Designing a minibinder for EthD

The target is EthD, the ethyl tert-butyl ether degradation protein from Mycobacteriales, or possibly one domain of it. The site is a largely nonpolar surface where a helical stretch meets neighboring strands and loops.

Target sequence: MKSVVVLYGEPTNREEFDAHYVSTHVPLASKLPGLKEYTYGRCADASGAPAPYYYLARLVFDTAQKRTEALGSPEMAAAGADVATFASGGATILLVDDEFAGL

Starting binder, 74 residues: SKRIEFLIKKGWLSEENVELYEEMMEEIYEVAKMPKKDVLFNLAIFKYAARGAPISPEFLEYLFKDFEERVKSQ

Structure prediction before any mutation:
Amino acid sequence: MKSVVVLYGEPTNREEFDAHYVSTHVPLASKLPGLKEYTYGRCADASGAPAPYYYLARLVFDTAQKRTEALGSPEMAAAGADVATFASGGATILLVDDEFAGL
Amino acid sequence: SKRIEFLIKKGWLSEENVELYEEMMEEIYEVAKMPKKDVLFNLAIFKYAARGAPISPEFLEYLFKDFEERVKSQ
């Protein structure tokens, strides 16, 4: 499995972030070709301190080639452009080579 | 420049984002020469948008057509 992880910083307005993400961003990002799994959620620091990230999104592909095709797609361009409308705390995109511990 | 004035008059670019736009365009110009140019174009768009600079669907289409022309001129 090959994944993309997107980390979002603390927004200026959490309610506006959540509403736009669910209503608009998720449908856009769900159109990525070859997407096998898409999960997202709020982050909290394990100690209860302020967290460095507000949301984490994880998008899973069967192969590196399918992930690359998705990243080069028009659907990716549209999803990426949409980030400006809700991600006031910024966003970081990472490529992850998934490893399984055998559980 | 005349291109920047055009983009501002279209309402696609605000004055506070001009330097960020110029950084994005420098990156886009370099990636047009590279393997995986479509991936790198989309990542340049993402980086710009992640800094809070808006990109309307019309502005995105303009940027993509400009990119296609640069690719063809190689």

The binder meets the site mainly through its third helix, helped by nearby loops and its fourth helix. Every structure and every change in binding here is a computed prediction, not a measurement. Each step mutates the working design, meaning the best binder so far, and is compared with it.

Step 1 changes V to L at position 39, which rests on target T68 and L71, and L to E at position 60, which rests on target A77. Suppose both were present. Would this become a poorer binder?

Prediction: Yes, a poorer one. Both new residues keep those partners, but binder I45 loses target A81, and binder F46 loses target V6 and T92. A charge beside nonpolar A77 may be unwelcome, though either mutation could be responsible.

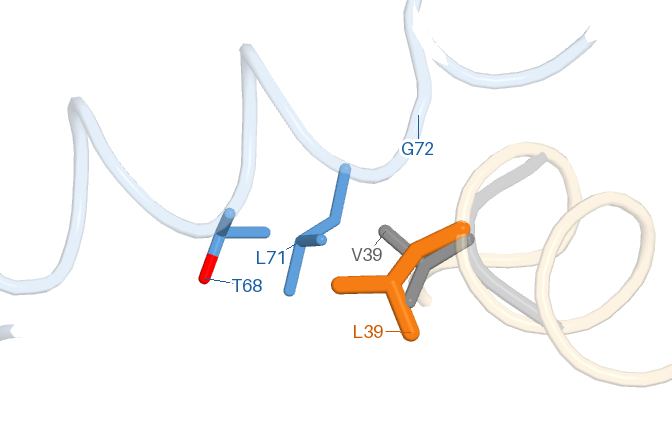
V to L at position 39 beside target T68, L71 and G72, with the old side chain gray, the new one orange and target residues blue. Only one of the repeated predictions is pictured each time, with dashes for its possible hydrogen bonds; the description keeps to bonds found in a majority of the models.

Step 2 changes A to G at position 50, where the third helix meets target A91. Would this be a gain or a loss for binding?

Prediction: A loss. Glycine only grazes target V83, A87, G90 and A91. Removing the methyl group probably leaves a gap and makes the helix less stable.

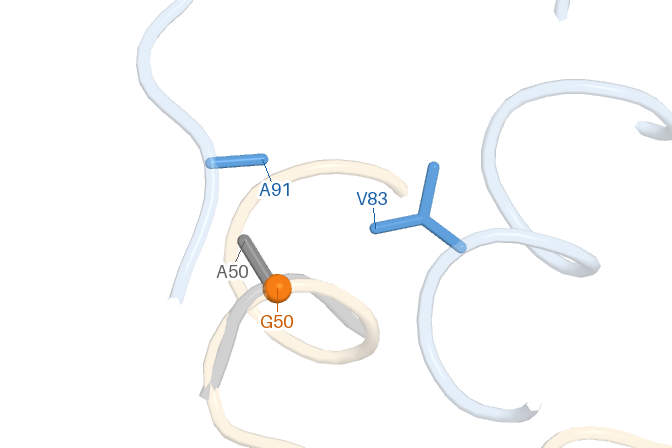
A to G at position 50, with target V83 and A91.

Step 3 changes A to I at position 49, a helix residue lying against target A81 and A84. Does this do anything to binding?

Prediction: Yes, it weakens it greatly. No reliable bound arrangement emerges. The two helices probably approach too closely here to admit a branched side chain.

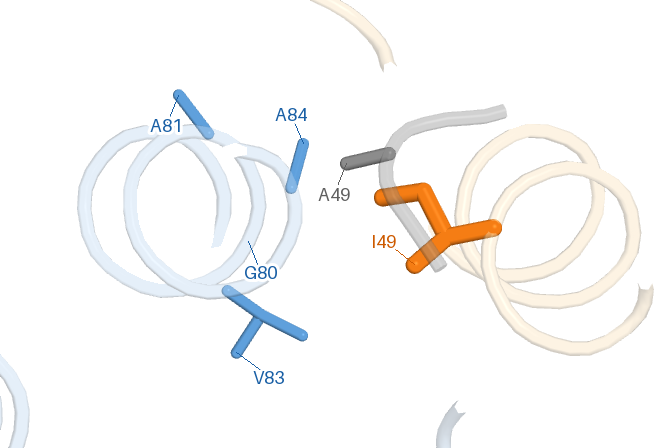
A to I at position 49, with target G80, A81, V83 and A84.

Step 4 changes V to T at position 39, beside target T68 and L71, and L to R at position 43, against target I93. With both present, would the binder be poorer?

Prediction: Yes, far poorer, and its placement becomes uncertain. A long, charged arginine seems ill suited to nonpolar I93, but its effect cannot be separated from the threonine's.

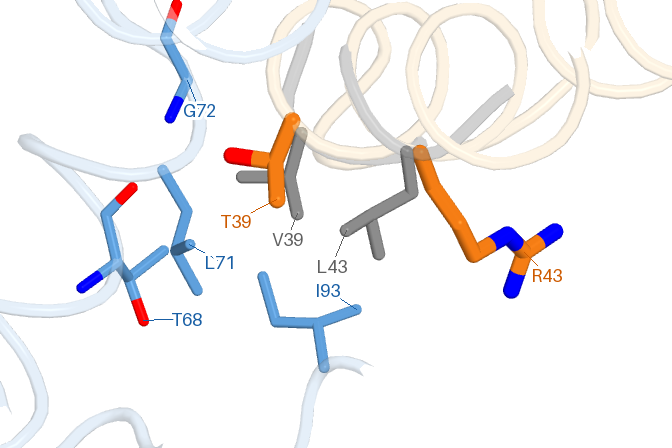
V to T at position 39 and L to R at position 43, laid onto the earlier pose, with target T68, L71, G72 and I93.

Step 5 changes L to W at position 43, against target I93, and P to F at position 54, a loop residue that brushes target A84. Is the pair a gain or a loss?

Prediction: A large loss, with no dependable model of the complex. Either ring could crowd the interface, and removing proline could also reshape the loop.

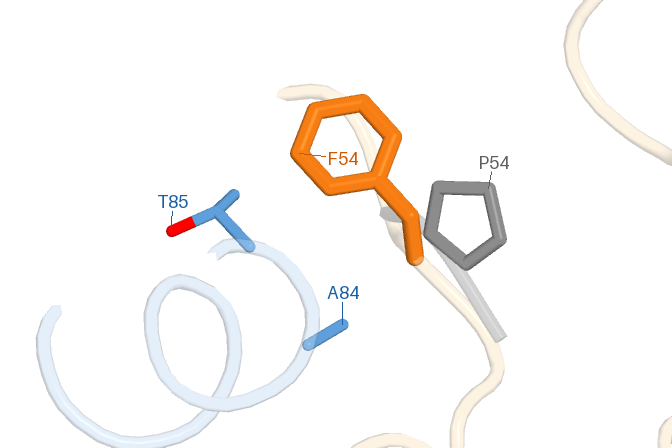
P to F at position 54, laid onto the earlier pose, with target A84 and T85.

Step 6 changes D to Y at position 38, beside target G72, and F to D at position 46, whose ring nestles among target V6, V83, A91, T92 and I93. Does binding change?

Prediction: Yes, it weakens sharply, and the binder has no clear resting place. Trading a ring for a charge in a greasy pocket is the likelier cause, although the tyrosine may contribute.

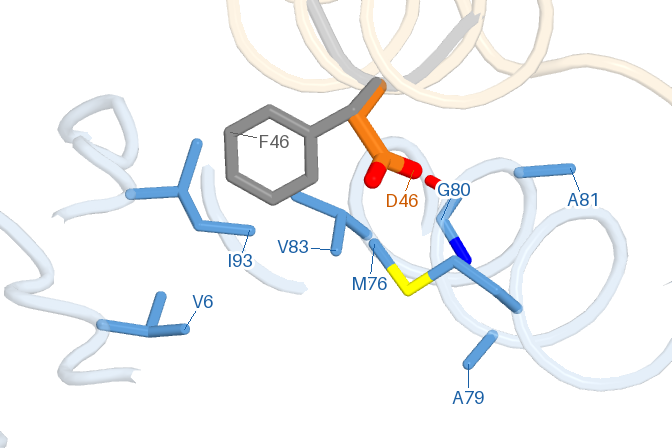
F to D at position 46, laid onto the earlier pose, with surrounding target residues including V6, V83 and I93.

Step 7 changes D to K at position 38, beside target G72, and F to A at position 64, a fourth-helix residue with no lasting target contact. Suppose both were present. Would the binder be poorer?

Prediction: No, a better one. Binder K38 still lies against target G72, and binder A64 makes no steady contact. Lysine may suit the negative end of the target helix near G72, but the contacts neither explain the gain nor assign it. Both mutations enter the working design.

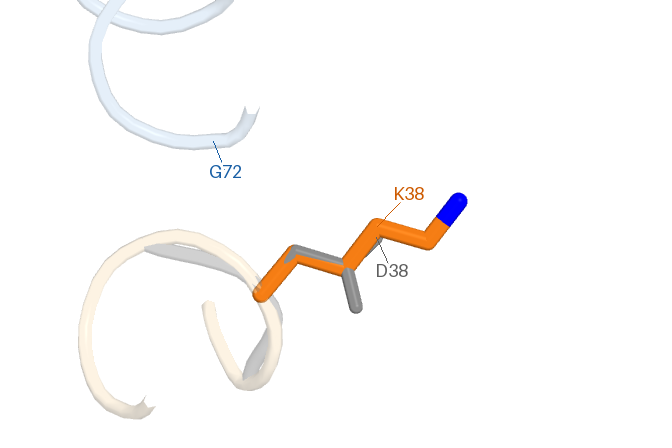
D to K at position 38, with target G72.

Step 8 changes I to M at position 45, a helix residue resting on target A81. Would this be a gain or a loss?

Prediction: A loss. Methionine leans on target A77 instead, and binder F46 loses target V6 and T92. The longer, more flexible chain may fit less well, though these shifts alone do not establish why.

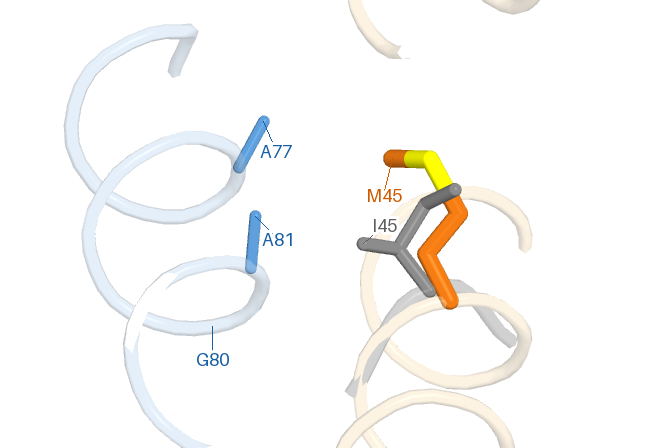
I to M at position 45, with target A77, G80 and A81.

Step 9 changes V to E at position 39, against target T68 and L71, and I to L at position 45, against target A81. Does the pair affect binding?

Prediction: Yes, it strengthens it. Binder E39 keeps the same partners, L45 only skims target A77, and F46 loses target V6, so the contacts offer no explanation. Glutamate and leucine both favor helices more than the residues they replace, which may help. Both are carried forward.

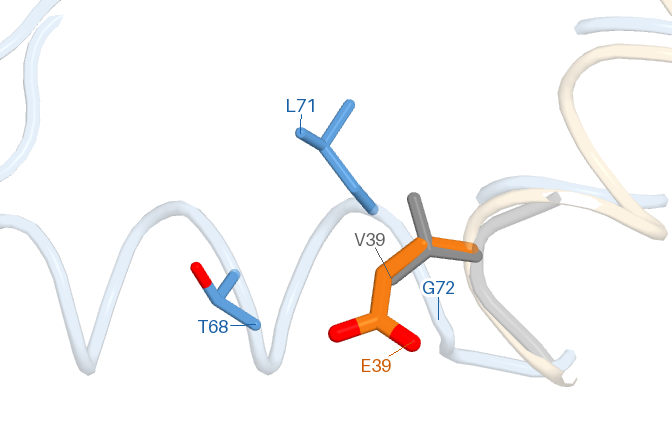
V to E at position 39, with target T68, L71 and G72.

Step 10 changes E to R at position 39, against target T68 and L71, and F to Y at position 46, now among target V83, A91 and I93. Would these make a poorer binder?

Prediction: Yes, a much poorer one, with no trustworthy placement. The pocket may have no room or partner for tyrosine's hydroxyl, but the charge reversal could also be at fault.

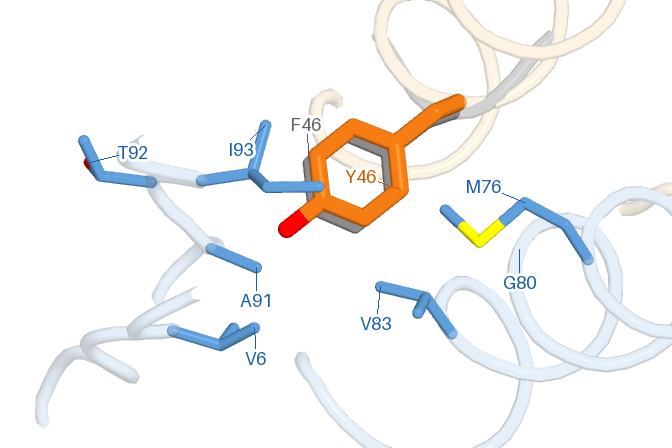
F to Y at position 46, with surrounding target residues including V6, V83, A91 and I93.

Step 11 changes K to Q at position 38, beside target G72, and A to L at position 50, against target A91. Is this a gain or a loss?

Prediction: A large loss, leaving the complex poorly defined. Leucine may be too bulky, although this pair cannot distinguish crowding from the removal of a charge.

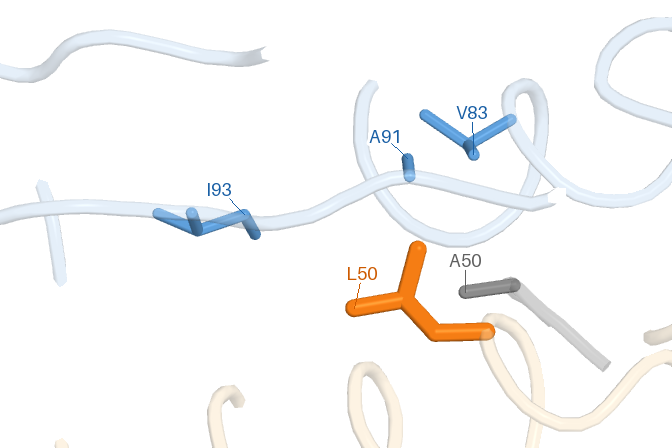
A to L at position 50, with target V83, A91 and I93.

Step 12 changes only A to L at position 50, against target A91. Does this alone do anything to binding?

Prediction: Yes, it weakens it greatly, again without a credible bound arrangement. Leucine is therefore enough to account for the previous result. Since glycine also loses ground, the space seems sized for a methyl group.

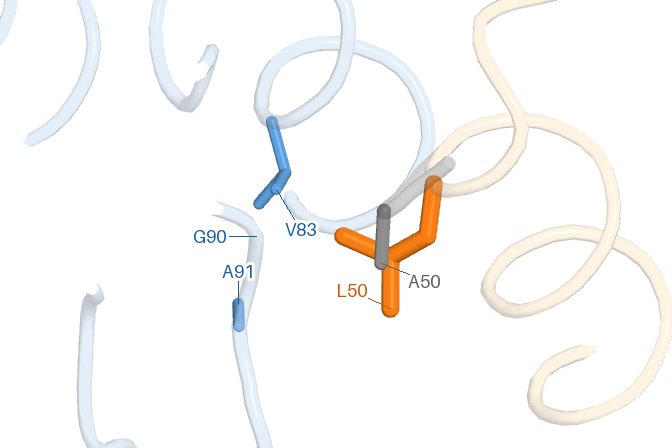
A to L at position 50, with target V83, G90 and A91.

Step 13 changes L to Y at position 43, now only lightly touching target I93, and A to S at position 50, against target A91. Suppose both were present. Would the binder be poorer?

Prediction: Yes, a poorer one. Binder Y43 presses on target I93, while S50 merely grazes target V83, A87, G90 and A91. Binder L60 gains target A78, and binder N42 loses target M76. Serine's loose contacts resemble glycine's, suggesting a poorer fit, though the tyrosine may share the blame.

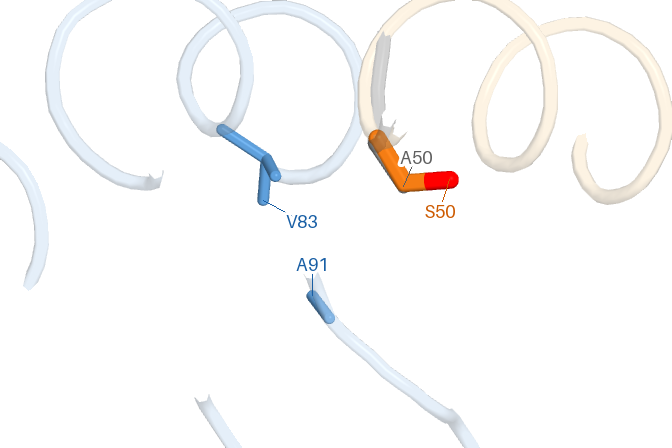
A to S at position 50, with target V83 and A91.

Step 14 changes L to Y at position 45, which skims target A77, and F to A at position 46, among target V83, A91 and I93. Would the pair be a gain or a loss?

Prediction: A large loss, and the binder's position is unresolved. Alanine probably leaves the pocket empty, while tyrosine may crowd the target helix.

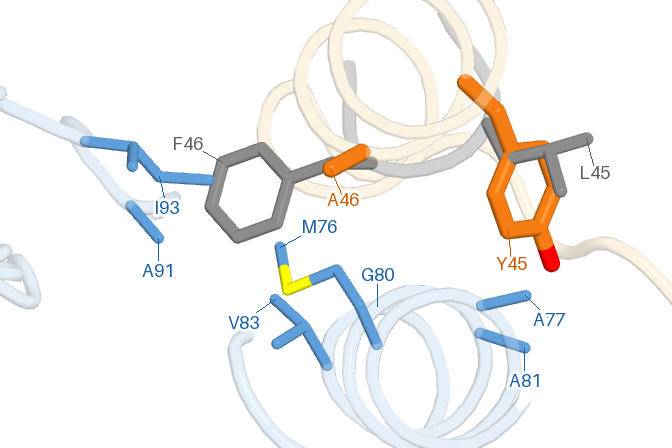
F to A at position 46 and L to Y at position 45, with target residues including A77, A81, V83, A91 and I93.

Step 15 changes N to I at position 42. This helix asparagine hydrogen-bonds to the backbone of target L71 and S73 and lies against target M76 and A77. Does the mutation affect binding?

Prediction: Yes, it weakens it severely, and no convincing complex forms in the model. Isoleucine's side chain cannot make those hydrogen bonds, which probably hold the binder in register.

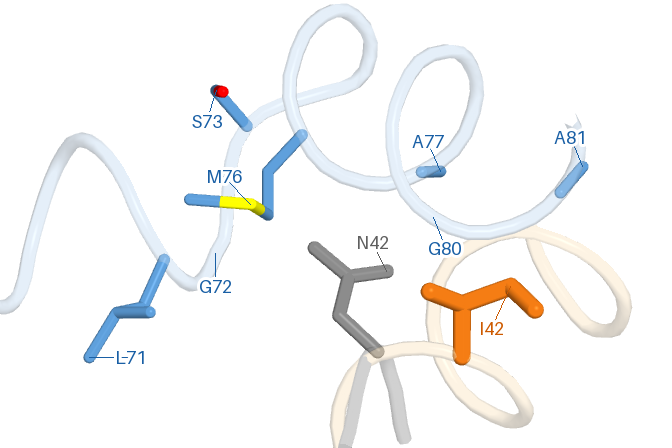
N to I at position 42, with target residues including L71, S73, M76 and A77.

Step 16 changes A to L at position 53, a loop residue just brushing target A84. Would this make a poorer binder?

Prediction: No, a better one. Leucine still only brushes A84, but binder E39 gains target G72, L45 settles onto target A77, and F46 regains target V6. The benefit seems indirect, perhaps from steadying the loop after the third helix. The mutation joins the working design.

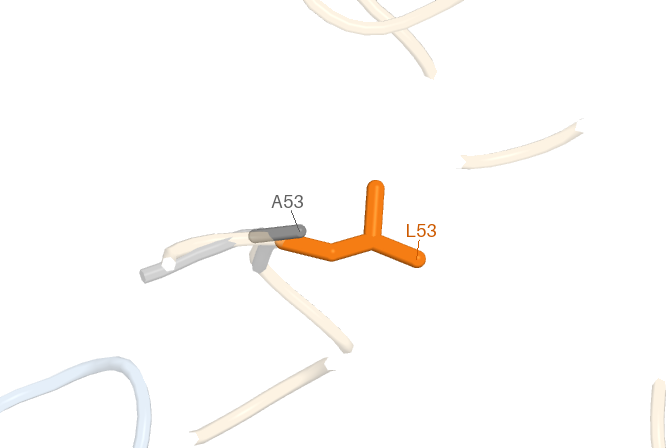
A to L at position 53, with no target residue close enough to be drawn.

Step 17 changes E to L at position 39, against target T68, L71 and G72, and I to K at position 55, a loop residue resting on target A81. Is this a gain or a loss?

Prediction: A large loss. Binder L39 keeps target T68 and L71 but loses G72, and K55 hardly reaches A81. Binder N42 gains contact and a backbone hydrogen bond with target G72, while binder L45 and F46 lose target A77 and T92, respectively. Weaker nonpolar packing may outweigh the new bond, but neither mutation is tested alone.

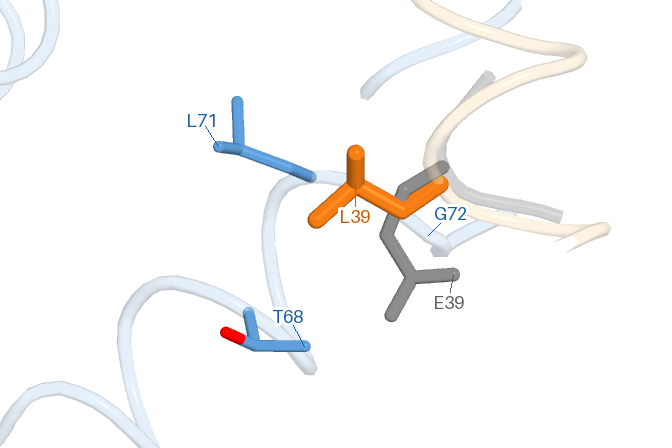
E to L at position 39, with target T68, L71 and G72.

The best design overall comes from step 16. It carries D to K at position 38, V to E at 39, I to L at 45, A to L at 53 and F to A at 64. It is predicted to bind far better than the start, with a confidently modelled interface.

Final binder: SKRIEFLIKKGWLSEENVELYEEMMEEIYEVAKMPKKKELFNLALFKYAARGLPISPEFLEYLAKDFEERVKSQ

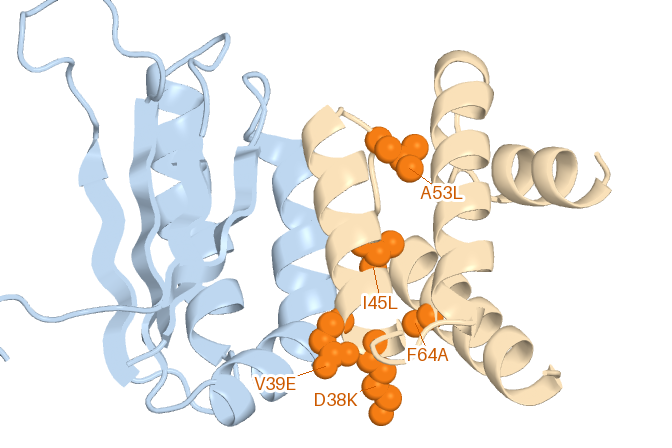
The final complex, with the target pale blue, the binder pale orange and side chains that differ from the start as orange spheres.

For this target, the predictions favor a helix anchored by binder N42, hydrogen-bonded to the backbone of target L71 and S73, and binder F46, seated among target V6, G80, V83, A91, T92 and I93. Every replacement of F46 fares badly, though always alongside another mutation. Binder positions 49 and 50 favor alanine, facing target A81 and A84 and target A91, respectively.

Around this core, the predictions favor medium-sized nonpolar side chains: binder L43 on target I93, L45 and L60 on target A77, and I55 on target A81, with L53 helping from the loop. Charge is accommodated near target T68 to G72, where binder K38 and E39 each arrive as half of a favorable pair. The changes to avoid are bulk at 49 or 50, glycine at 50, methionine at 45 and loss of the hydrogen bonds at 42. On the weaker evidence of paired mutations, charges at 43, 46, 55 and 60 are also disfavored.